# Editing a minibinder against a YbjN domain-containing protein

Target, a YbjN domain-containing protein from a Planctomycetota bacterium (possibly a single domain of it): MDIDTLINDLAREREWNLLYLRDEDSYRITMRTPGDRFQDVYVSFRQDDEGSWVASIWSVVSDADDFDFSDPRELLRFNWRNIYGSLALRGEQVVLLQNQFAEEANWNEVGRAIHSIGLNADSMEKGIYGDRDEN

Starting minibinder, 69 residues: ETLDEALEKLNRLLIAFQEAKRKGDKEGAAKLLAQGKAQMKKLRDEFDAEDDFNYKNTQELFEKIEASN

The two are predicted to dock like this:
Amino acid sequence: MDIDTLINDLAREREWNLLYLRDEDSYRITMRTPGDRFQDVYVSFRQDDEGSWVASIWSVVSDADDFDFSDPRELLRFNWRNIYGSLALRGEQVVLLQNQFAEEANWNEVGRAIHSIGLNADSMEKGIYGDRDEN
Amino acid sequence: ETLDEALEKLNRLLIAFQEAKRKGDKEGAAKLLAQGKAQMKKLRDEFDAEDDFNYKNTQELFEKIEASN
């Protein structure tokens, strides 16, 4: 599987900005979202114990200090309802994260996941930051 | 300035160029295209970036957007 070719073709077809981040060994995709906004989605690839490729797809929702953790059961219920991605902590950031098998046969599904995760993370970020405290 | 920093600048110019074209800002798009071409030349001349994955990918999208209506 030629990951560089596949992800470049995907970004070109959807007119997403793509940047490979060498220090992190991940791809940053920047997409336009509703309201003349942009959202970054990160993708990294690794092999599991059986040699199958797994894509880790995540997009930042907020700094953890800005996120409301007061009702953890509702966060778990959100993860049950949400089709693309689950809330997770990555360091000091709340992200929407999905891990899935990635191969040529399901590459369109990887693209759909990237898109949905970007749109959903942007919507959540907008709810936290977009209209708050302009005072 | 490092290669990665120069590539990041090119990537940001591409985003701005796409937006100017989408909004119909012809003057802005022309300026951003010129800046993008200058940054690509800098990357070729100062960093030998012609075969770099990020350079090639960004250049290709620039050209696709330039050619679109």
């Amino acid at each position: 599987m030629d990951i560089d070719t596949l992800i470049n073709d995907l970004a070109r077809e959807r007119e997403w900005n793509l940047l490979y981040l060498r220090d992190e060994d991940s791809y940053r995709i920047t997409m336009r979202t509703p309201g003349d906004r942009f959202q970054d989605v990160y993708v990294s690839f690794r092999q599991d114990d059986e040699g199958s490729w797994v894509a880790s797809i995540w997009s930042v929702v907020s700094d953890a200090d800005d996120f409301d953790f007061s009702d953890p059961r509702e966060l778990l219920r959100f993860n049950w309802r949400n089709i693309y991605g689950s809330l997770a902590l990555r360091g000091e950031q709340v992200v929407l994260l999905q891990n899935q098998f990635a191969e040529e046969a399901n590459w369109n599904e990887v693209g759909r996941a990237i898109h949905s995760i970007g749109l959903n993370a942007d919507s959540m970020e907008k709810g936290i930051y977009g209209d708050r405290d302009e005072n | 300035e490092t290669l990665d920093e120069a590539l990041e600048k090119l990537n940001r110019l591409l985003i701005a160029f796409q937006e100017a074209k989408r909004k119909g800002d012809k003057e802005g798009a022309a300026k951003l295209l010129a800046q993008g071409k200058a940054q690509m030349k800098k990357l070729r001349d100062e960093f030998d970036a012609e075969d770099d994955f990020n350079y090639k990918n960004t250049q290709e999208l620039f050209e696709k957007i330039e050619a679109s209506n």

The site centered on the target's N17–Y20 strand and was ringed by charged residues. Binder helix 1 ran past target R22, R28, N17, F38, R32 and D36, while helix 3 met the strand and target N8, R12 and E15. All structures and binding effects described here were computed, and none was measured.

## 1. R22->H

Binder R22->H, in helix 1, was predicted to leave binding about the same. Arginine had formed a salt bridge with target D36 while lying against the like-charged target R32. Histidine still touched R32, but the D36 bridge went, as did binder E19's bridge to R32. Less repulsion may have offset less attraction. The starting design remained the current lead.

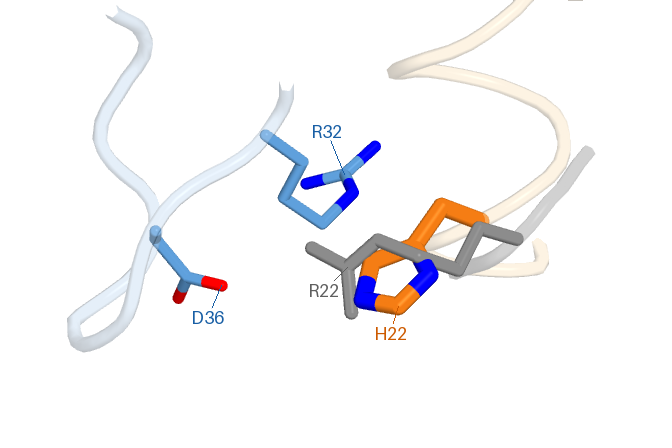
Binder R22->H near target R32 and D36, with the old side chain gray, the new one orange and target residues blue. Dashes in these pictures mark polar contacts in a single prediction; the text follows the consensus of the predictions, so the two can differ.

## 2. L14->Y

For L14->Y in helix 1, the predicted effect was strongly negative. Both side chains only grazed target N17. Elsewhere, binder Q18 and K64 lost hydrogen bonds to the target backbone, and binder L61 left target E15. The larger ring may have shifted how the helices sat.

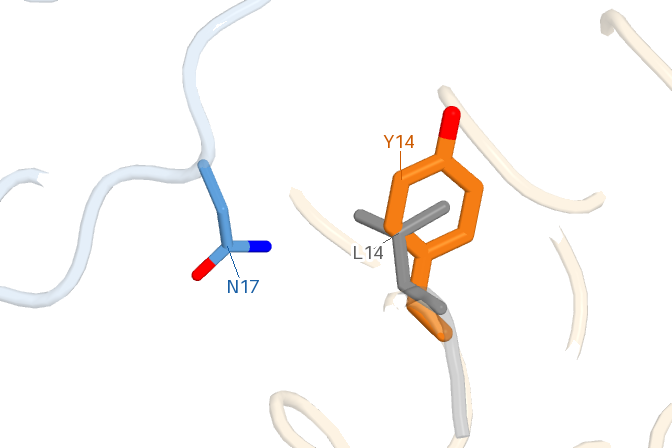
Binder L14->Y beside target N17.

## 3. E8->D and N57->H

Together, E8->D and N57->H were predicted to impair binding severely. The shorter binder D8 kept the salt bridge to target R28. In helix 3, H57 traded asparagine's hydrogen bond with the target L18 backbone for one with target N8, and binder K64 lost its bridge to target E15. Losing a bond to the strand could have mattered, but neither edit was tested alone.

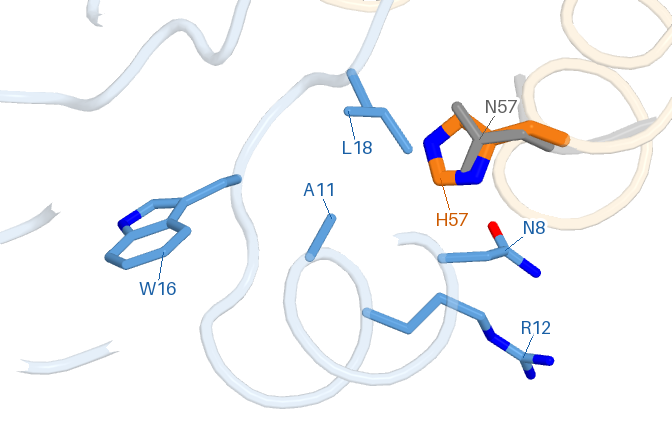
Binder N57->H among target N8, R12 and L18.

## 4. N54->D

N54->D, in helix 3, had a large negative predicted effect. Asparagine had rested against target L19 and Y20 and hydrogen-bonded to the Y20 backbone. The variant could not be placed reliably, so its contacts were unknown. Aspartate has a similar shape but adds charge and lacks the amide's hydrogen-bond donor, which may suit a backbone partner poorly.

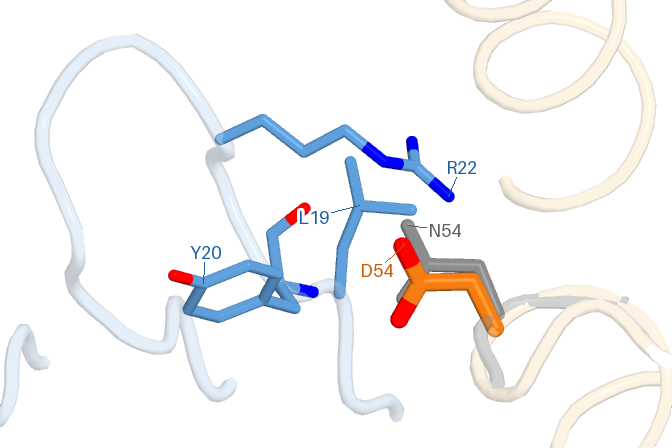
Binder N54->D laid onto the earlier design's pose, near target L19, Y20 and R22.

## 5. L7->E and E8->F

The pair L7->E and E8->F made little difference to predicted binding. Binder L7 had only brushed target R22, whereas E7 formed a salt bridge with it. Binder F8 gave up the bridge to target R28 and scarcely reached target L19. One charge pair may have compensated for the other, and the edits were not kept.

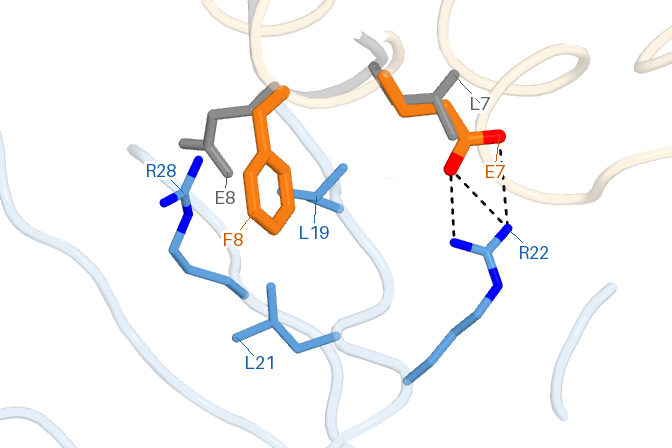
Binder L7->E and E8->F with target L19, R22 and R28.

## 6. E8->D and E19->H

Combining E8->D with E19->H was predicted to impair binding greatly. Binder E8 had paired with target R28, while E19 had paired with target R32 and leaned on F38. No dependable placement emerged for the variant. Weakening both acid–arginine pairs was a possible cause, though the blame could not be divided.

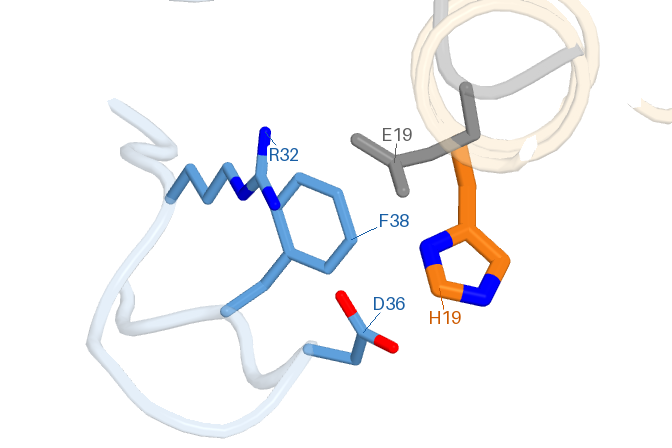
Binder E19->H near target R32, D36 and F38.

## 7. N11->H and L61->A

With N11->H and L61->A, the predicted effect was roughly neutral. Binder H11 lost asparagine's hydrogen bond to target N17 but lay along N17, L18 and L19. Binder A61 gave up leucine's contact with target E15, and binder I15 and Q18 also lost contacts. Broader packing on the strand may have balanced these losses. The current lead stayed unchanged.

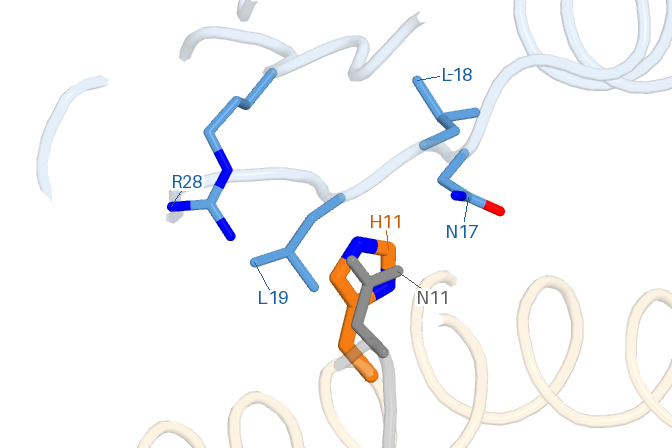
Binder N11->H beside target N17, L18 and L19.

## 8. N57->K and E60->S

A large predicted loss of binding followed N57->K and E60->S. Binder N57 had hydrogen-bonded to the target L18 backbone, and E60 had formed a salt bridge with target R12. The new complex was too uncertain to read, but adding a positive charge while removing an acid near that arginine was plausibly unfavorable.

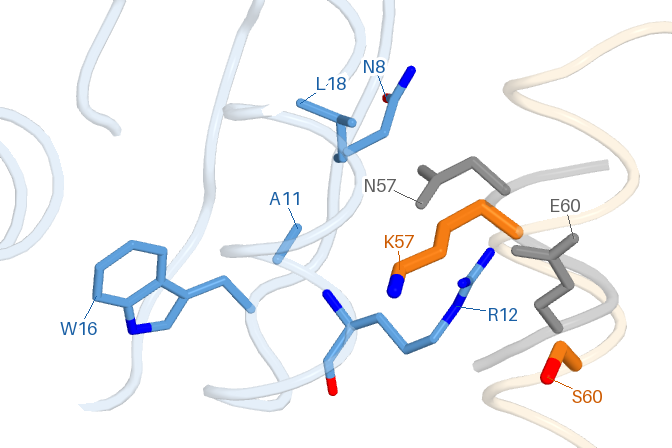
Binder N57->K and E60->S with target N8, R12 and L18.

## 9. I15->L

I15->L, in helix 1, was predicted to improve binding, and this design became the current lead. Isoleucine had touched target N17, T30 and F38, while leucine settled against F38. The contacts alone did not explain the gain. Leucine branches farther from the backbone and generally favors helices, so it may have fitted more comfortably beside the aromatic ring.

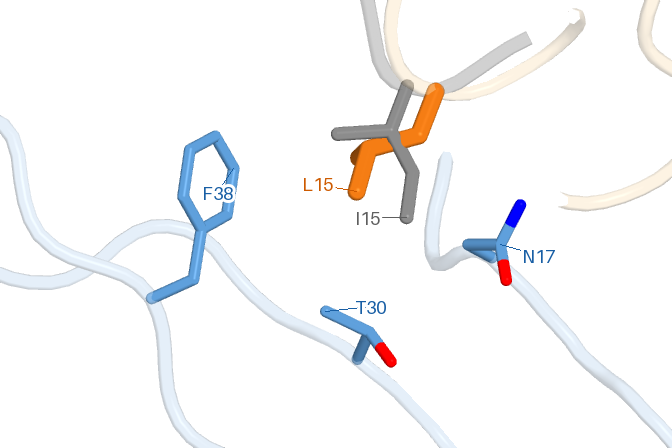
Binder I15->L among target N17, T30 and F38.

## 10. E60->I and L61->K

On the new lead, E60->I and L61->K had a negative predicted effect. Binder E60 had hydrogen-bonded to target N8 and paired with R12, and isoleucine held neither. Binder K61 exchanged leucine's packing against target R12 and E15 for a hydrogen bond to the target W16 backbone. As in design 8, losing the acid was a reasonable suspect, though again it was not isolated.

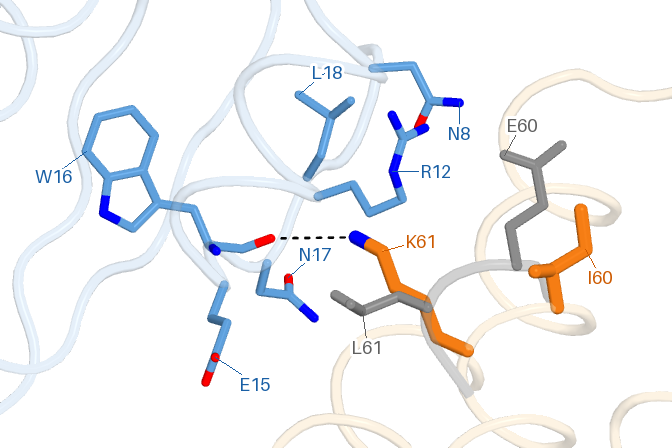
Binder E60->I and L61->K near target N8, R12, E15 and W16.

## 11. E8->Y and N11->W

E8->Y with N11->W was predicted to impair binding sharply. In the current lead, binder N11 hydrogen-bonded to target N17 and the L18 backbone. Tryptophan lay against target N17 and L19 without those bonds, while binder Y8 touched L19 in place of the bridge to target R28. Aromatic packing apparently could not replace these polar contacts.

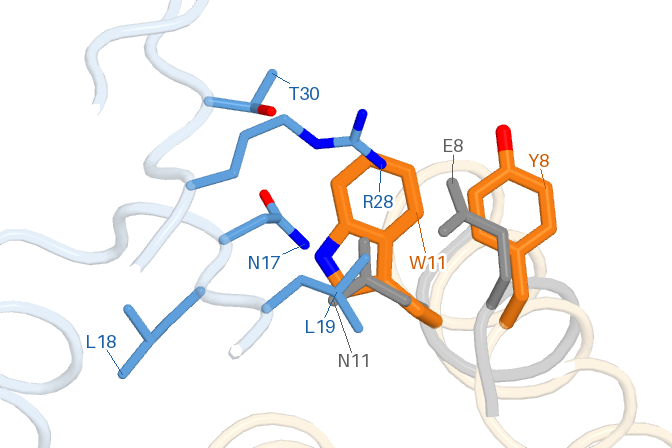
Binder E8->Y and N11->W with target N17, L18, L19 and R28.

## 12. N11->R and R22->E

The predicted effect of N11->R plus R22->E was strongly negative. Binder E22 gained a salt bridge to target R32 but gave up the one to D36. Binder R11 lost the hydrogen bonds to the strand and brought positive charge close to target R28. Those costs may have outweighed the new pairing.

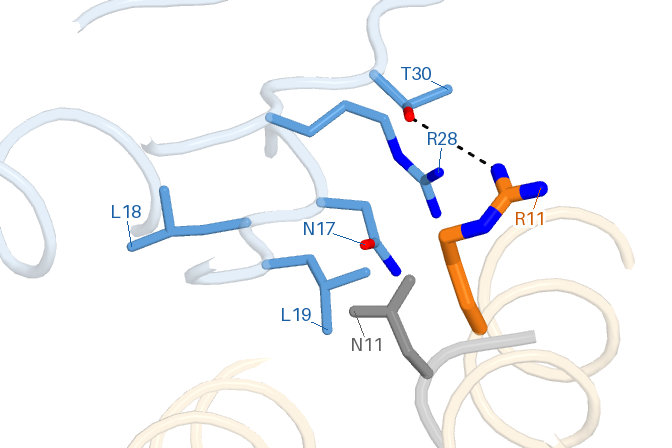
Binder N11->R near target N17, L18 and R28.

## 13. N11->D

On its own, N11->D was predicted to impair binding. Aspartate formed a salt bridge with target R28 but lost the hydrogen bonds to target N17 and L18, along with the L19 contact. This single edit suggested that a neutral side chain fitted to the strand was worth more here than an added charge pair.

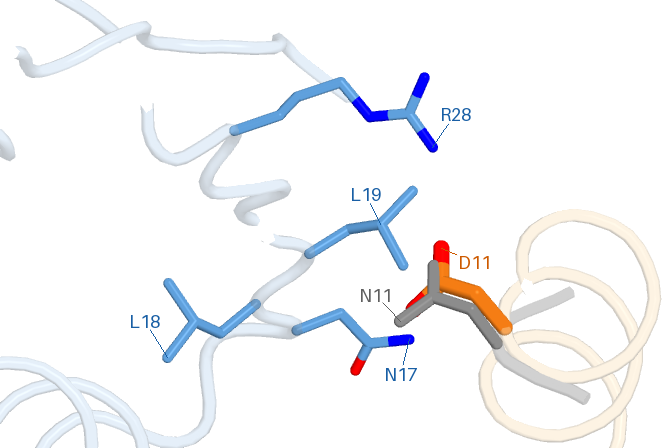
Binder N11->D with target N17, L18, L19 and R28.

## 14. Q18->N

Q18->N, in helix 1, was predicted to impair binding by a wide margin. Glutamine had hydrogen-bonded to the backbone of target E15, in a loop. Asparagine, one methylene shorter, made only glancing contact with target E15 and R32. The same amide group probably could no longer reach its partner.

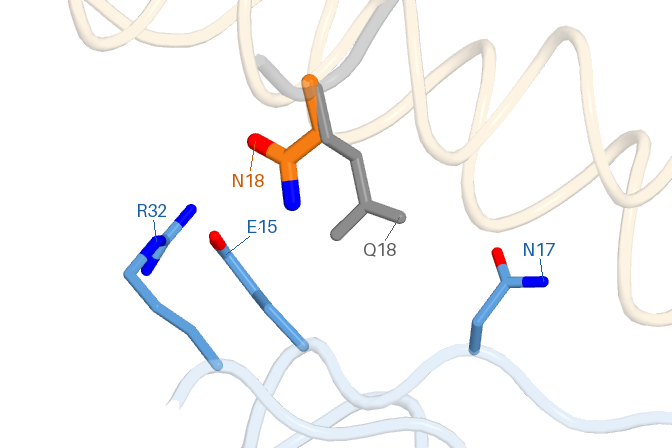
Binder Q18->N near target E15, N17 and R32.

## 15. D48->G and L61->A

For D48->G with L61->A, the predicted effect was positive, and both were carried into the current lead. Binder position 48, in a loop, had no lasting target contact before or after. Alanine at 61 dropped the packing against target R12 and E15, and binder K64 also let go of E15.

These lost contacts did not account for the improvement. Glycine may have eased the loop's turn, or alanine may have suited helix 3. L61->A had also appeared in the neutral design 7, but never alone, so neither edit could take the credit.

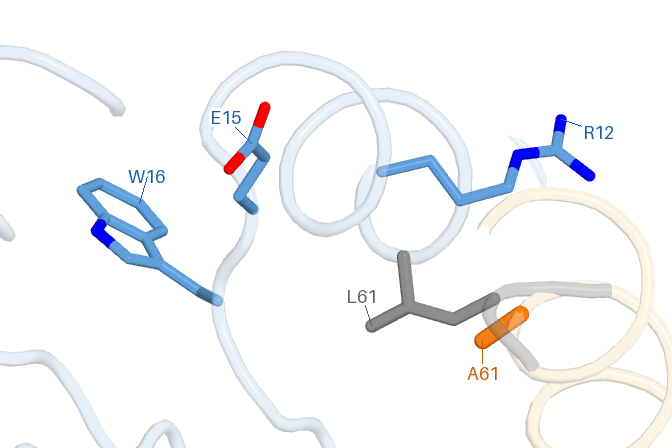
Binder L61->A beside target R12, E15 and W16.

## 16. D4->E and K9->E

D4->E and K9->E, both in helix 1, were predicted to impair binding and were not kept. Binder E4 preserved the salt bridge to target R22 and no longer sat close to the like-charged target D23. Binder position 9 made no persistent target contact in either form. The contacts left the decline unexplained.

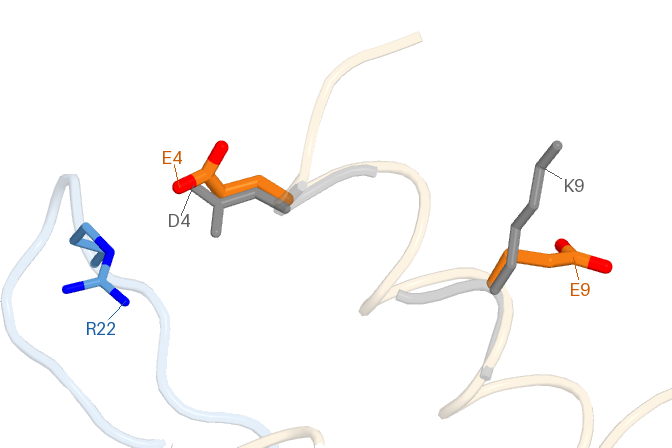
Binder D4->E and K9->E with target R22.

## The final design

Design 15 was the best overall, carrying I15->L, D48->G and L61->A. Its predicted binding was far better than that of the start, and its interface was modelled with confidence.

Final sequence: ETLDEALEKLNRLLLAFQEAKRKGDKEGAAKLLAQGKAQMKKLRDEFGAEDDFNYKNTQEAFEKIEASN

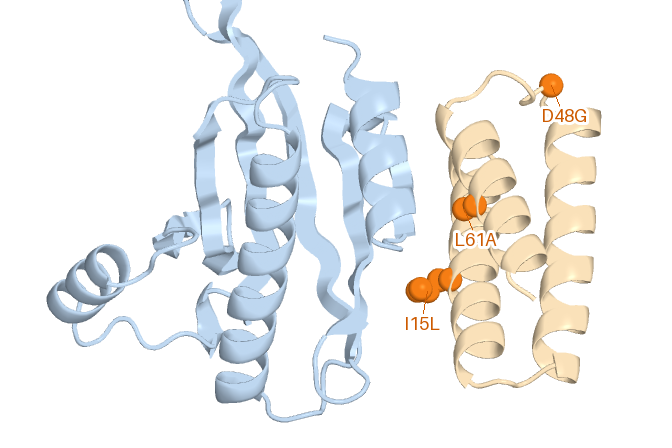
The final complex, with the target pale blue, the binder pale orange and side chains that differ from the start as orange spheres.

## What this target wants from a binder

The predictions favored neutral amides that reached the target backbone: binder N11 to target L18, N54 to Y20, and the longer Q18 to E15. Hydrophobic packing came from binder position 15, where leucine was preferred to isoleucine beside target F38, and from the unedited binder F53 against target L18, Y20 and Y27.

Around this center, binder acids met target arginines: D4 and D52 with R22, E8 with R28, E19 with R32, and E60 with R12. Some charge pairs were negotiable, since binder R22 tolerated histidine and E8 could be replaced when position 7 gained an acid. Glycine at binder position 48 and alanine at 61 were favored as a pair.

The predictions argued against aspartate at binder positions 11 or 54, a shorter amide at 18 and tyrosine at 14. With less certainty, because these came in paired edits, they also disfavored tryptophan or arginine at 11, aspartate at 8, and replacing binder E19, N57 or E60.